Engineer: The target is an archaeal DUF167 domain-containing protein: MRLKIKIHPSSSQEKILKISECEFEVWIKEKPIDGKANDSLEKFLKNYFKSKVKVIHGFTSRNKIVEVED

The starting nanobody, numbered sequentially along its chain, is: QVQLVESGGGLVQAGDSLRLSCAASGRISSDAIMGWFRQALGKEREFVAVILLRDDTTYYTDSVKGRFTISRDNAKNTVYLQMNSLKPEDTAVYYCARYDGGPPYISVLKNDMDYWGQGTQVTVSS

This is the structural model for those sequences.
């Protein structure tokens, strides 16, 4: 299942806003440096969806596509 | 029982302002999310703005950013939507809604809302 994610790095709090079944905004504490934001995003979403999550597009963009496994 | 009652709708000209109010009856959890949705004729009900009652954090749909402001008066159990620079495209029935889920998992989906008001019509003529 592929989702559109807009990330907000360097946030004071971690949270997720569900905009649609396939669109989310995610706030993460990590800075957007050296892929740390992508790793933090994948970890946060794994806890949210209870499934493996991988960024598949937009590795250096705030607008990403992730794939969520069953 | 929770009831949500909207007021403040009406007919205005493009460029005008309106302020909608949503009065809630009963106790509101400090973790609740309240907000506004709208439904134009022949369209699906869509998210407009929400406010998190815990910390007053707000979220807006893109088409209203910079023009609409959501706020609240906790003492009166009332949520407001200040609508400035109104456009004909803003014409819709505006609904107040409440979601009792809360952070860190926030939703603006109509199907996740726990309570709805009856709606108030806003009509913006050109």
């Amino acid at each position: 299942m592929r989702l559109k994610i807009k990330i907000h790095p360097s946030s004071s709090q971690e949270k997720i806003l569900k905009i649609s079944e396939c669109e989310f905004e995610v706030w993460i504490k990590e800075k957007p440096i050296d892929g740390k934001a992508n790793d933090s995003l994948e970890k946060f979403l794994k806890n949210y969806f209870k499934s493996k999550v991988k960024v598949i597009h937009g590795f250096t963009s705030r607008n990403k596509i992730v794939e969520v496994e069953d | 029982q929770v009831q949500l009652v909207e007021s403040g709708g009406g007919l205005v000209q493009a460029g005008d302002s309106l302020r909608l109010s949503c009065a809630a009856s009963g106790r509101i959890s400090s973790d609740a999310i309240m907000g506004w949705f709208r439904q134009a004729l022949g369209k699906e009900r869509e998210f407009v703005a929400v406010i998190l009652l815990r910390d007053d954090t707000t979220y807006y749909t893109d088409s209203v950013k910079g023009r609409f402001t959501i706020s609240r008066d906790n003492a009166k159990n009332t949520v407001y939507l200040q609508m400035n620079s109104l456009k004909p495209e803003d014409t819709a029935v505006y609904y107040c809604a409440r979601y009792d889920g809360g952070p860190p998992y926030i939703s603006v989906l109509k199907n996740d809302m726990d309570y709805w008001g009856q709606g108030t019509q806003v009509t913006v003529s050109s």

Analyst: All structures and effects on binding here are computed estimates, and none has been tested experimentally.

Engineer: What does Y105D/L109F do in the binder's CDR3?

Analyst: It is computed to be unfavorable. In the parent sequence, Tyr105 rests against target Ile16 and Tyr48, and Leu109 against target Lys18 and Ser20. The variant has no reliable pose. Replacing an aromatic ring with a small charged group on a hydrophobic patch is a plausible cause, though the substitutions aren't separated.

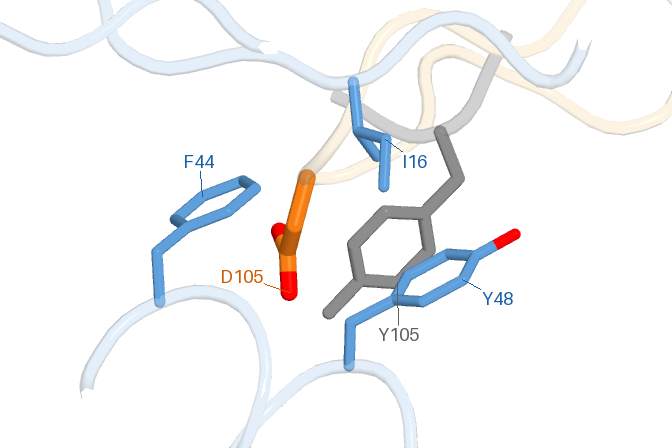
Y105D overlaid on the parent pose near target Ile16, Phe44 and Tyr48, with the old side chain gray, the new one orange and target residues blue. Only one of the repeated predictions is pictured each time, with dashes for its possible hydrogen bonds; the text goes by what most predictions agree on, which may be fewer bonds.

Engineer: What about I33F/P103R, in CDR1 and CDR3?

Analyst: That pair is computed to be favorable and becomes the parent sequence. Neither original residue makes a steady contact, whereas Phe33 meets target Leu17 and Arg103 grazes target Lys15. The pose also shifts: binder Leu52 reaches target Glu25 and Trp27, and binder Asp31 gains a backbone hydrogen bond to Lys15. Binder Tyr59 leaves Leu17, and Leu109 leaves Lys18. Added hydrophobic contact may help, but neither substitution can take the credit alone.

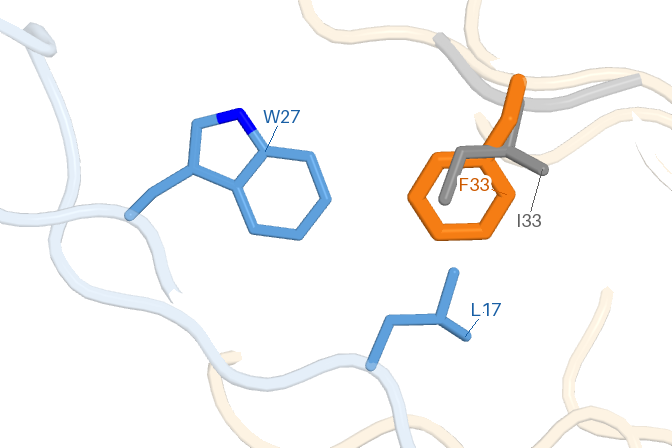
I33F near target Leu17 and Trp27, with the old binder overlaid on the new pose.

Engineer: How does P104L/L109F fare?

Analyst: It is computed to be unfavorable, with no dependable pose. Binder Pro104 makes a main-chain hydrogen bond with target Ile16, and Leu109 touches target Ser20. Proline's rigidity may hold CDR3 in shape for that bond, although Phe109 could also contribute to the loss.

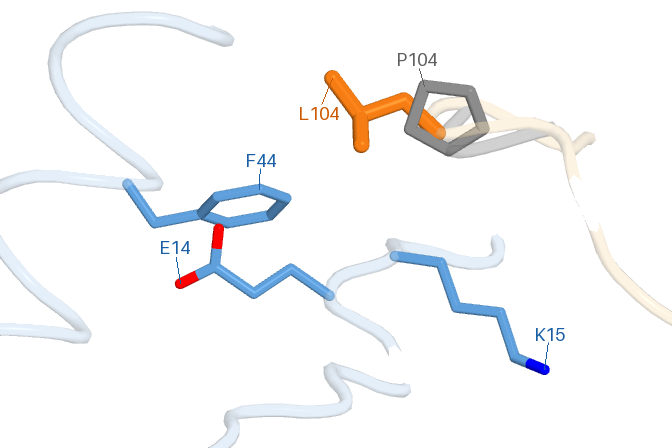
P104L with target Glu14, Lys15 and Phe44.

Engineer: And L109F paired with R103V?

Analyst: This is computed to be about neutral, so the parent sequence stays. Val103 loses arginine's faint contact with target Lys15, while Phe109 extends beyond target Ser20 to Lys18 and Ile19. The extra contact brings no net gain. Phenylalanine is tolerated here, which points toward Y105D and P104L as the trouble in the earlier pairs.

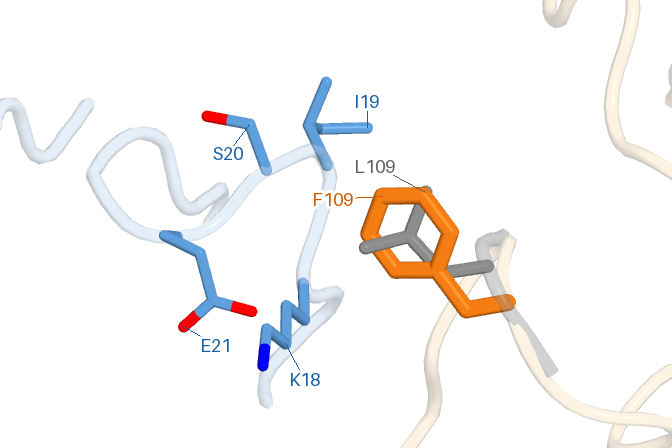
L109F with target Lys18, Ile19, Ser20 and Glu21.

Engineer: What happens with F33T/Y105S?

Analyst: The pair is computed to be strongly unfavorable. Binder Phe33 covers target Leu17, and Tyr105 now lies against target Ile16, Phe44 and Tyr48. Small hydroxyl-bearing side chains probably cannot cover either hydrophobic surface, and the variant finds no convincing pose.

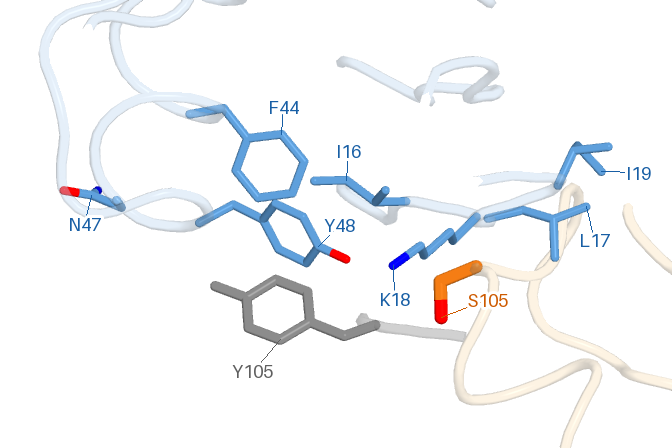
Y105S overlaid on the parent pose near target Ile16, Leu17, Phe44 and Tyr48.

Engineer: What about I106N alone, in CDR3?

Analyst: On its own, it is computed to be strongly unfavorable. Binder Ile106 sits against target Lys15 and Leu17, while its backbone hydrogen-bonds with those of target Ile16 and Lys18, like an added strand. Asparagine has the same backbone groups, yet no reliable pose remains. The pairing seems to need the support of a hydrophobic side chain that favors strands.

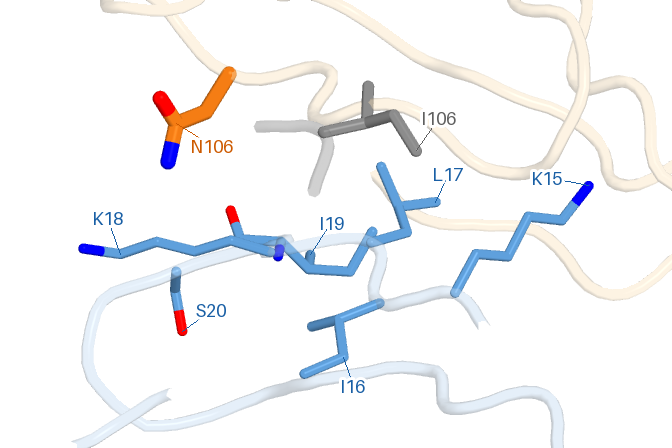
I106N overlaid on the parent pose beside target Lys15 through Ser20.

Engineer: How about L52F/S107G, in CDR2 and CDR3?

Analyst: The combination is computed to be unfavorable and leaves the pose uncertain. Binder Leu52 fits against target Glu25 and Trp27, and Ser107 against target Lys18. A ring might crowd the first site, or glycine might loosen the backbone at the second.

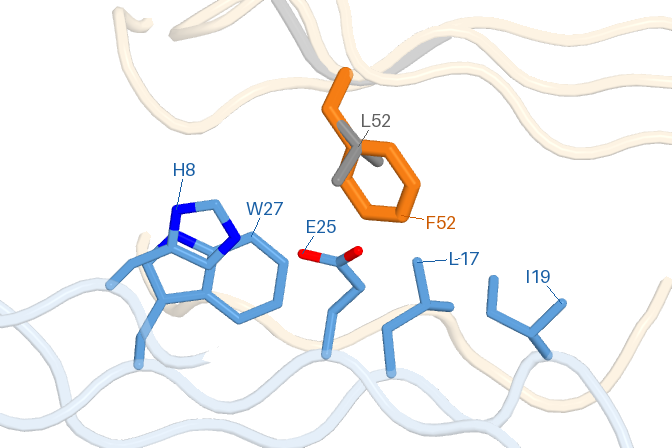
L52F overlaid on the parent pose near target His8, Leu17, Ile19, Glu25 and Trp27.

Engineer: What does Y59M do in CDR2?

Analyst: It is computed to be strongly unfavorable. In the parent sequence, Tyr59 lies against target Ile19 and Glu25 and hydrogen-bonds to that glutamate. Methionine offers hydrophobic bulk but no side-chain donor, and no trustworthy pose emerges. That suggests Glu25 needs a polar partner here.

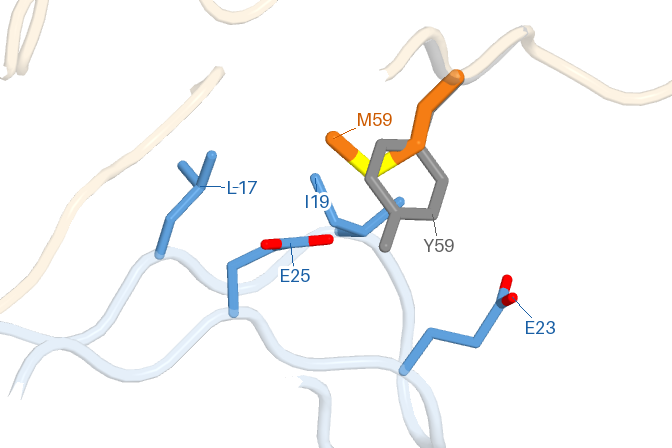
Y59M overlaid on the parent pose near target Leu17, Ile19, Glu23 and Glu25.

Engineer: And F33E/S107T?

Analyst: Together they are computed to be unfavorable, without a settled pose. Glu33 would put a charge where phenylalanine meets hydrophobic target Leu17. Threonine is a milder replacement for the serine touching target Lys18, so the glutamate is the likelier cause, though that isn't isolated.

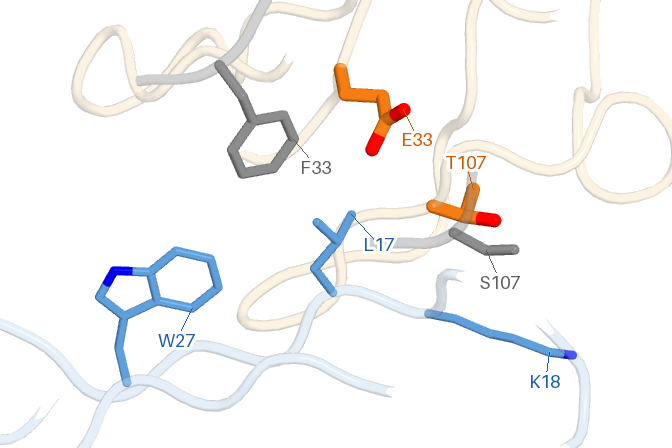
S107T and F33E with target Leu17, Lys18 and Trp27.

Engineer: What if R54K accompanies Y59M in CDR2?

Analyst: That too is computed to be strongly unfavorable, with no credible pose. Binder Arg54 only brushes target His8 through Ser11 and Trp27, and lysine keeps its charge. Y59M, which removes the hydrogen bond to target Glu25, is similarly damaging alone, so we learn little about Lys54.

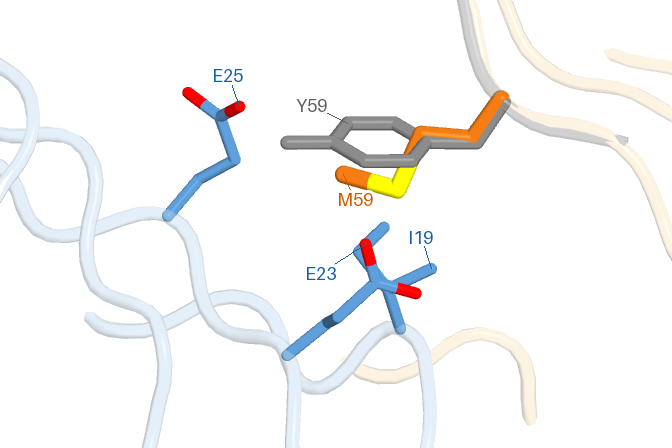
Y59M overlaid on the parent pose near target Ile19, Glu23 and Glu25.

Engineer: How does I28T/F33I compare, both in CDR1?

Analyst: It is computed to be roughly neutral, and the parent sequence is kept. Binder position 28 has no steady contact with either side chain. Ile33 keeps the contact with target Leu17 and reaches target Trp27. Binder Asp31 also meets Trp27, while Leu109 leaves target Ser20. Position 33 therefore seems to accept an aliphatic side chain as well as a ring.

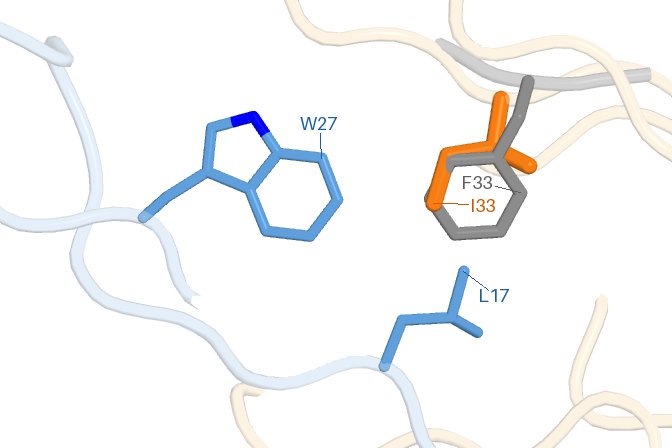
F33I with target Leu17 and Trp27.

Engineer: What about F33T with D55S in CDR2?

Analyst: This variant is computed to be unfavorable, and its pose is unreliable. Binder Asp55 forms a salt bridge with target Lys6, which uncharged serine cannot replace. Threonine also offers target Leu17 less hydrophobic surface than phenylalanine does. Either loss could matter.

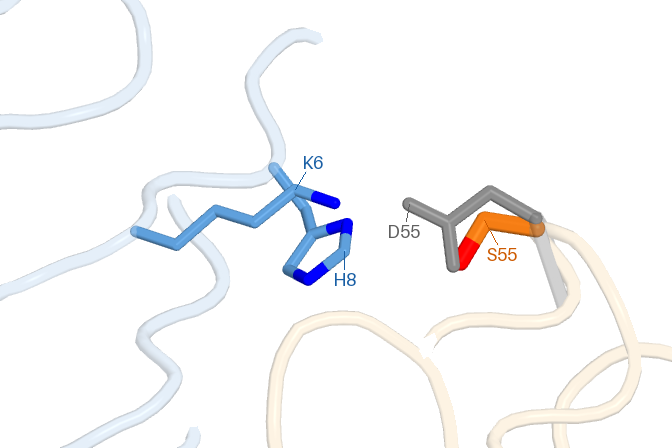
D55S overlaid on the parent pose near target Lys6 and His8.

Engineer: And I106W/L109Q?

Analyst: These are computed to be strongly unfavorable, yielding no stable placement. Tryptophan is hydrophobic but may be too bulky for the space Ile106 fills beside target Lys15 and Leu17, which could disrupt the backbone pairing. Gln109 also replaces the leucine touching target Ser20, and its share is unknown.

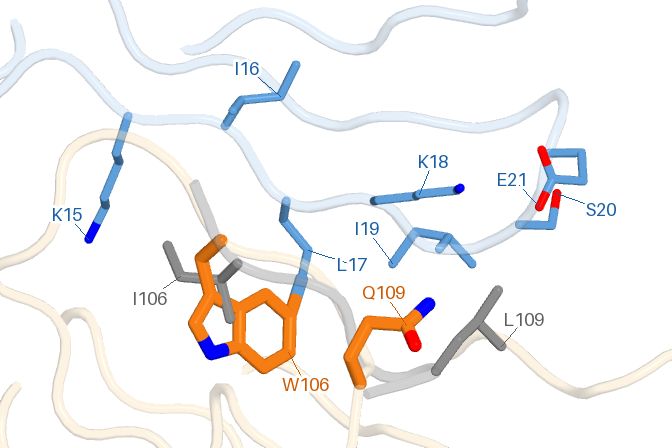
I106W and L109Q beside target Lys15 through Glu21.

Engineer: What comes of D55L/Y59L?

Analyst: The result is computed to be unfavorable. The leucines can supply neither Asp55's salt bridge to target Lys6 nor Tyr59's hydrogen bond to target Glu25, and no dependable pose remains. This charged part of the target seems to need more than hydrophobic contact.

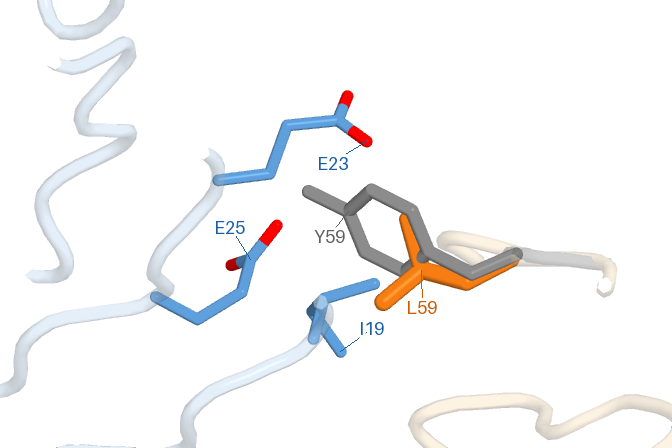
Y59L overlaid on the parent pose near target Ile19, Glu23 and Glu25.

Engineer: What about L52I by itself?

Analyst: It is computed to be favorable and joins the parent sequence. Ile52 touches target Glu25 and Trp27, just as leucine does, so the contacts don't explain the gain. Branching closer to the backbone may improve the fit or steady the binder's strand.

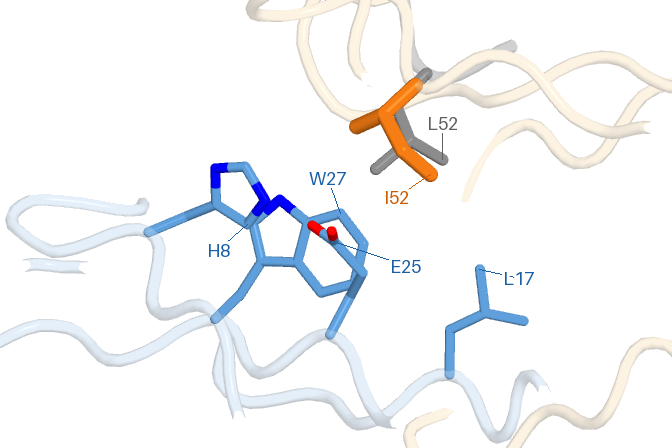
L52I with target His8, Leu17, Glu25 and Trp27.

Engineer: How does Y59R/S107N fare?

Analyst: The pair is computed to be strongly favorable and is carried into the parent sequence. Arg59 keeps tyrosine's contact with target Ile19, loses the one with target Glu23, and forms a salt bridge with target Glu25 in place of the hydrogen bond. Asn107 touches target Lys18, as serine does. Binder framework Lys65 gains a salt bridge with Glu23.

There are apparent costs. Arg59 approaches the like charge of target Lys6, and binder Asp62 that of Glu23. Binder Asp31 loses its hydrogen bond to target Lys15, and Arg54 loses its contact with target His8 and its hydrogen bond to the target Pro9 backbone. The new salt bridges plausibly outweigh these, but Asn107 may contribute too.

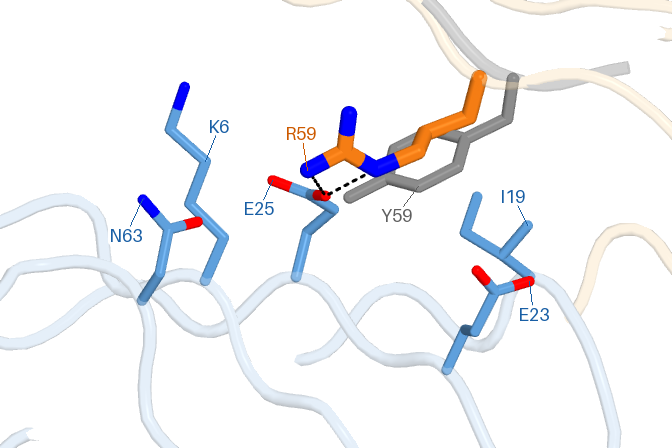
Y59R with target Lys6, Ile19, Glu23, Glu25 and Asn63.

Engineer: What does D55Y/L109F do on that background?

Analyst: It is computed to be strongly unfavorable, with no convincing pose. Tyr55 gives up the salt bridge with target Lys6, and Phe109 enlarges the side chain beside target Ser20. Since Phe109 is tolerated in an earlier pair, the change at position 55 is the stronger suspect.

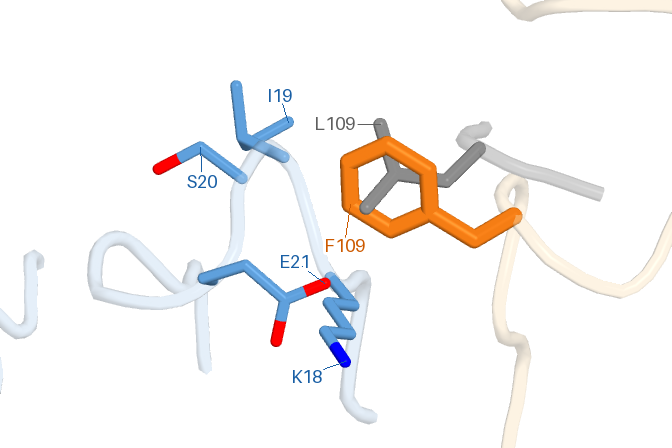
L109F with target Lys18, Ile19, Ser20 and Glu21.

Engineer: And I52T/Y105G?

Analyst: This combination is computed to be strongly unfavorable. Threonine keeps Ile52's branching but offers less hydrophobic surface to target Glu25 and Trp27. Glycine removes the entire side chain that lies against target Ile16, Phe44 and Tyr48. Thinning both contacts probably explains why no reliable pose is found.

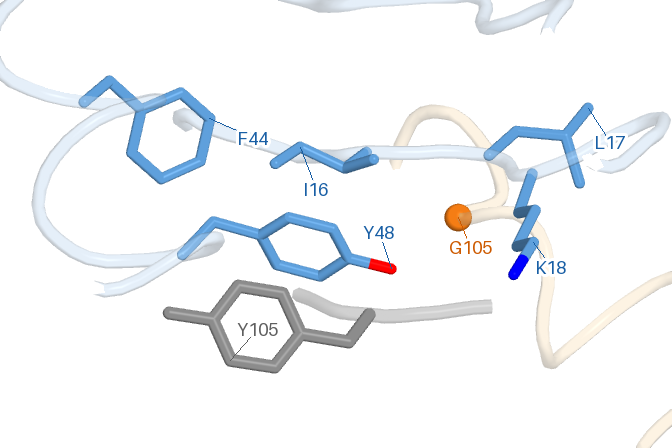
Y105G overlaid on the parent pose near target Ile16, Leu17, Lys18, Phe44 and Tyr48.

Engineer: What about F33R/D55N?

Analyst: Those are computed to be strongly unfavorable, and the pose is again unresolved. Arg33 brings a charge to where phenylalanine rests against target Leu17 and Trp27. Asn55 keeps aspartate's shape but lacks the charge that pairs with target Lys6. Both are plausible causes.

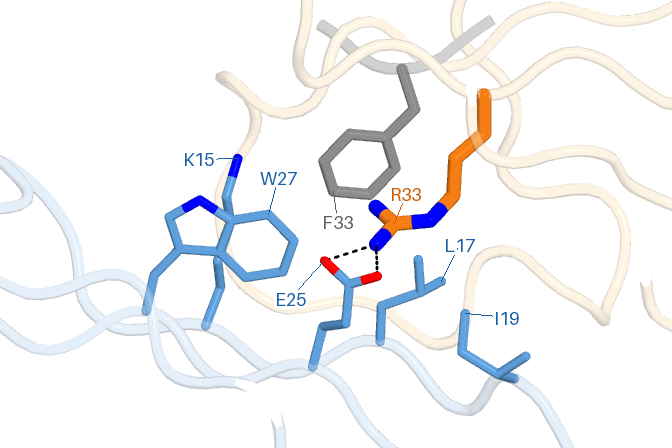
F33R with target Lys15, Leu17, Ile19, Glu25 and Trp27.

Engineer: Which design is best overall?

Analyst: The one carrying I33F/L52I/Y59R/P103R/S107N. It is computed to be far more favorable than the start, with moderate confidence in its modeled interface.

Its sequence is: QVQLVESGGGLVQAGDSLRLSCAASGRISSDAFMGWFRQALGKEREFVAVIILRDDTTRYTDSVKGRFTISRDNAKNTVYLQMNSLKPEDTAVYYCARYDGGRPYINVLKNDMDYWGQGTQVTVSS

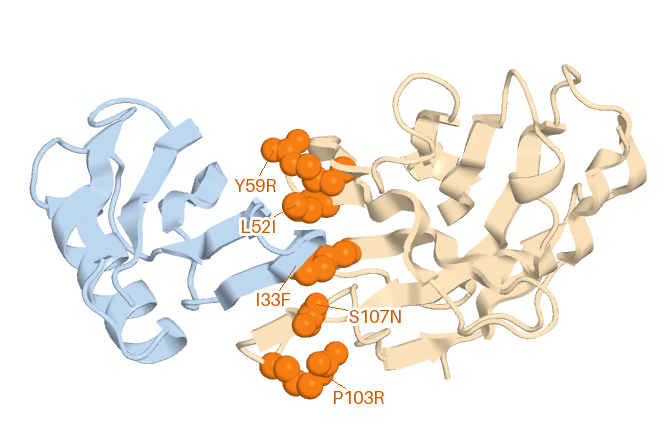
The final complex, with the target pale blue, the binder pale orange and side chains that differ from the start as orange spheres.

Engineer: What does this target want from a binder?

Analyst: The predictions favor a CDR3 whose backbone, at Pro104, Ile106 and Val108, pairs with target Ile16 and Lys18. They favor keeping proline at 104, a medium-sized hydrophobic side chain at 106, and tyrosine at 105 against target Ile16, Phe44 and Tyr48. The target's Leu17 and Trp27 suit phenylalanine or isoleucine at binder position 33, and isoleucine is preferred to leucine at 52, beside Trp27.

On the charged side, they favor binder Asp55 facing target Lys6, a hydrogen-bond donor at 59 facing target Glu25, and binder Lys65 facing target Glu23. Arginine at 59 does best, in combination with Asn107. Binder positions 28, 103 and 109 look more forgiving.

The clearest things to avoid are asparagine at 106 and methionine at 59, each unfavorable alone. Paired substitutions also argue against polar or charged residues at 33, small ones at 105, bulky rings at 52 or 106, and losing the negative charge at 55.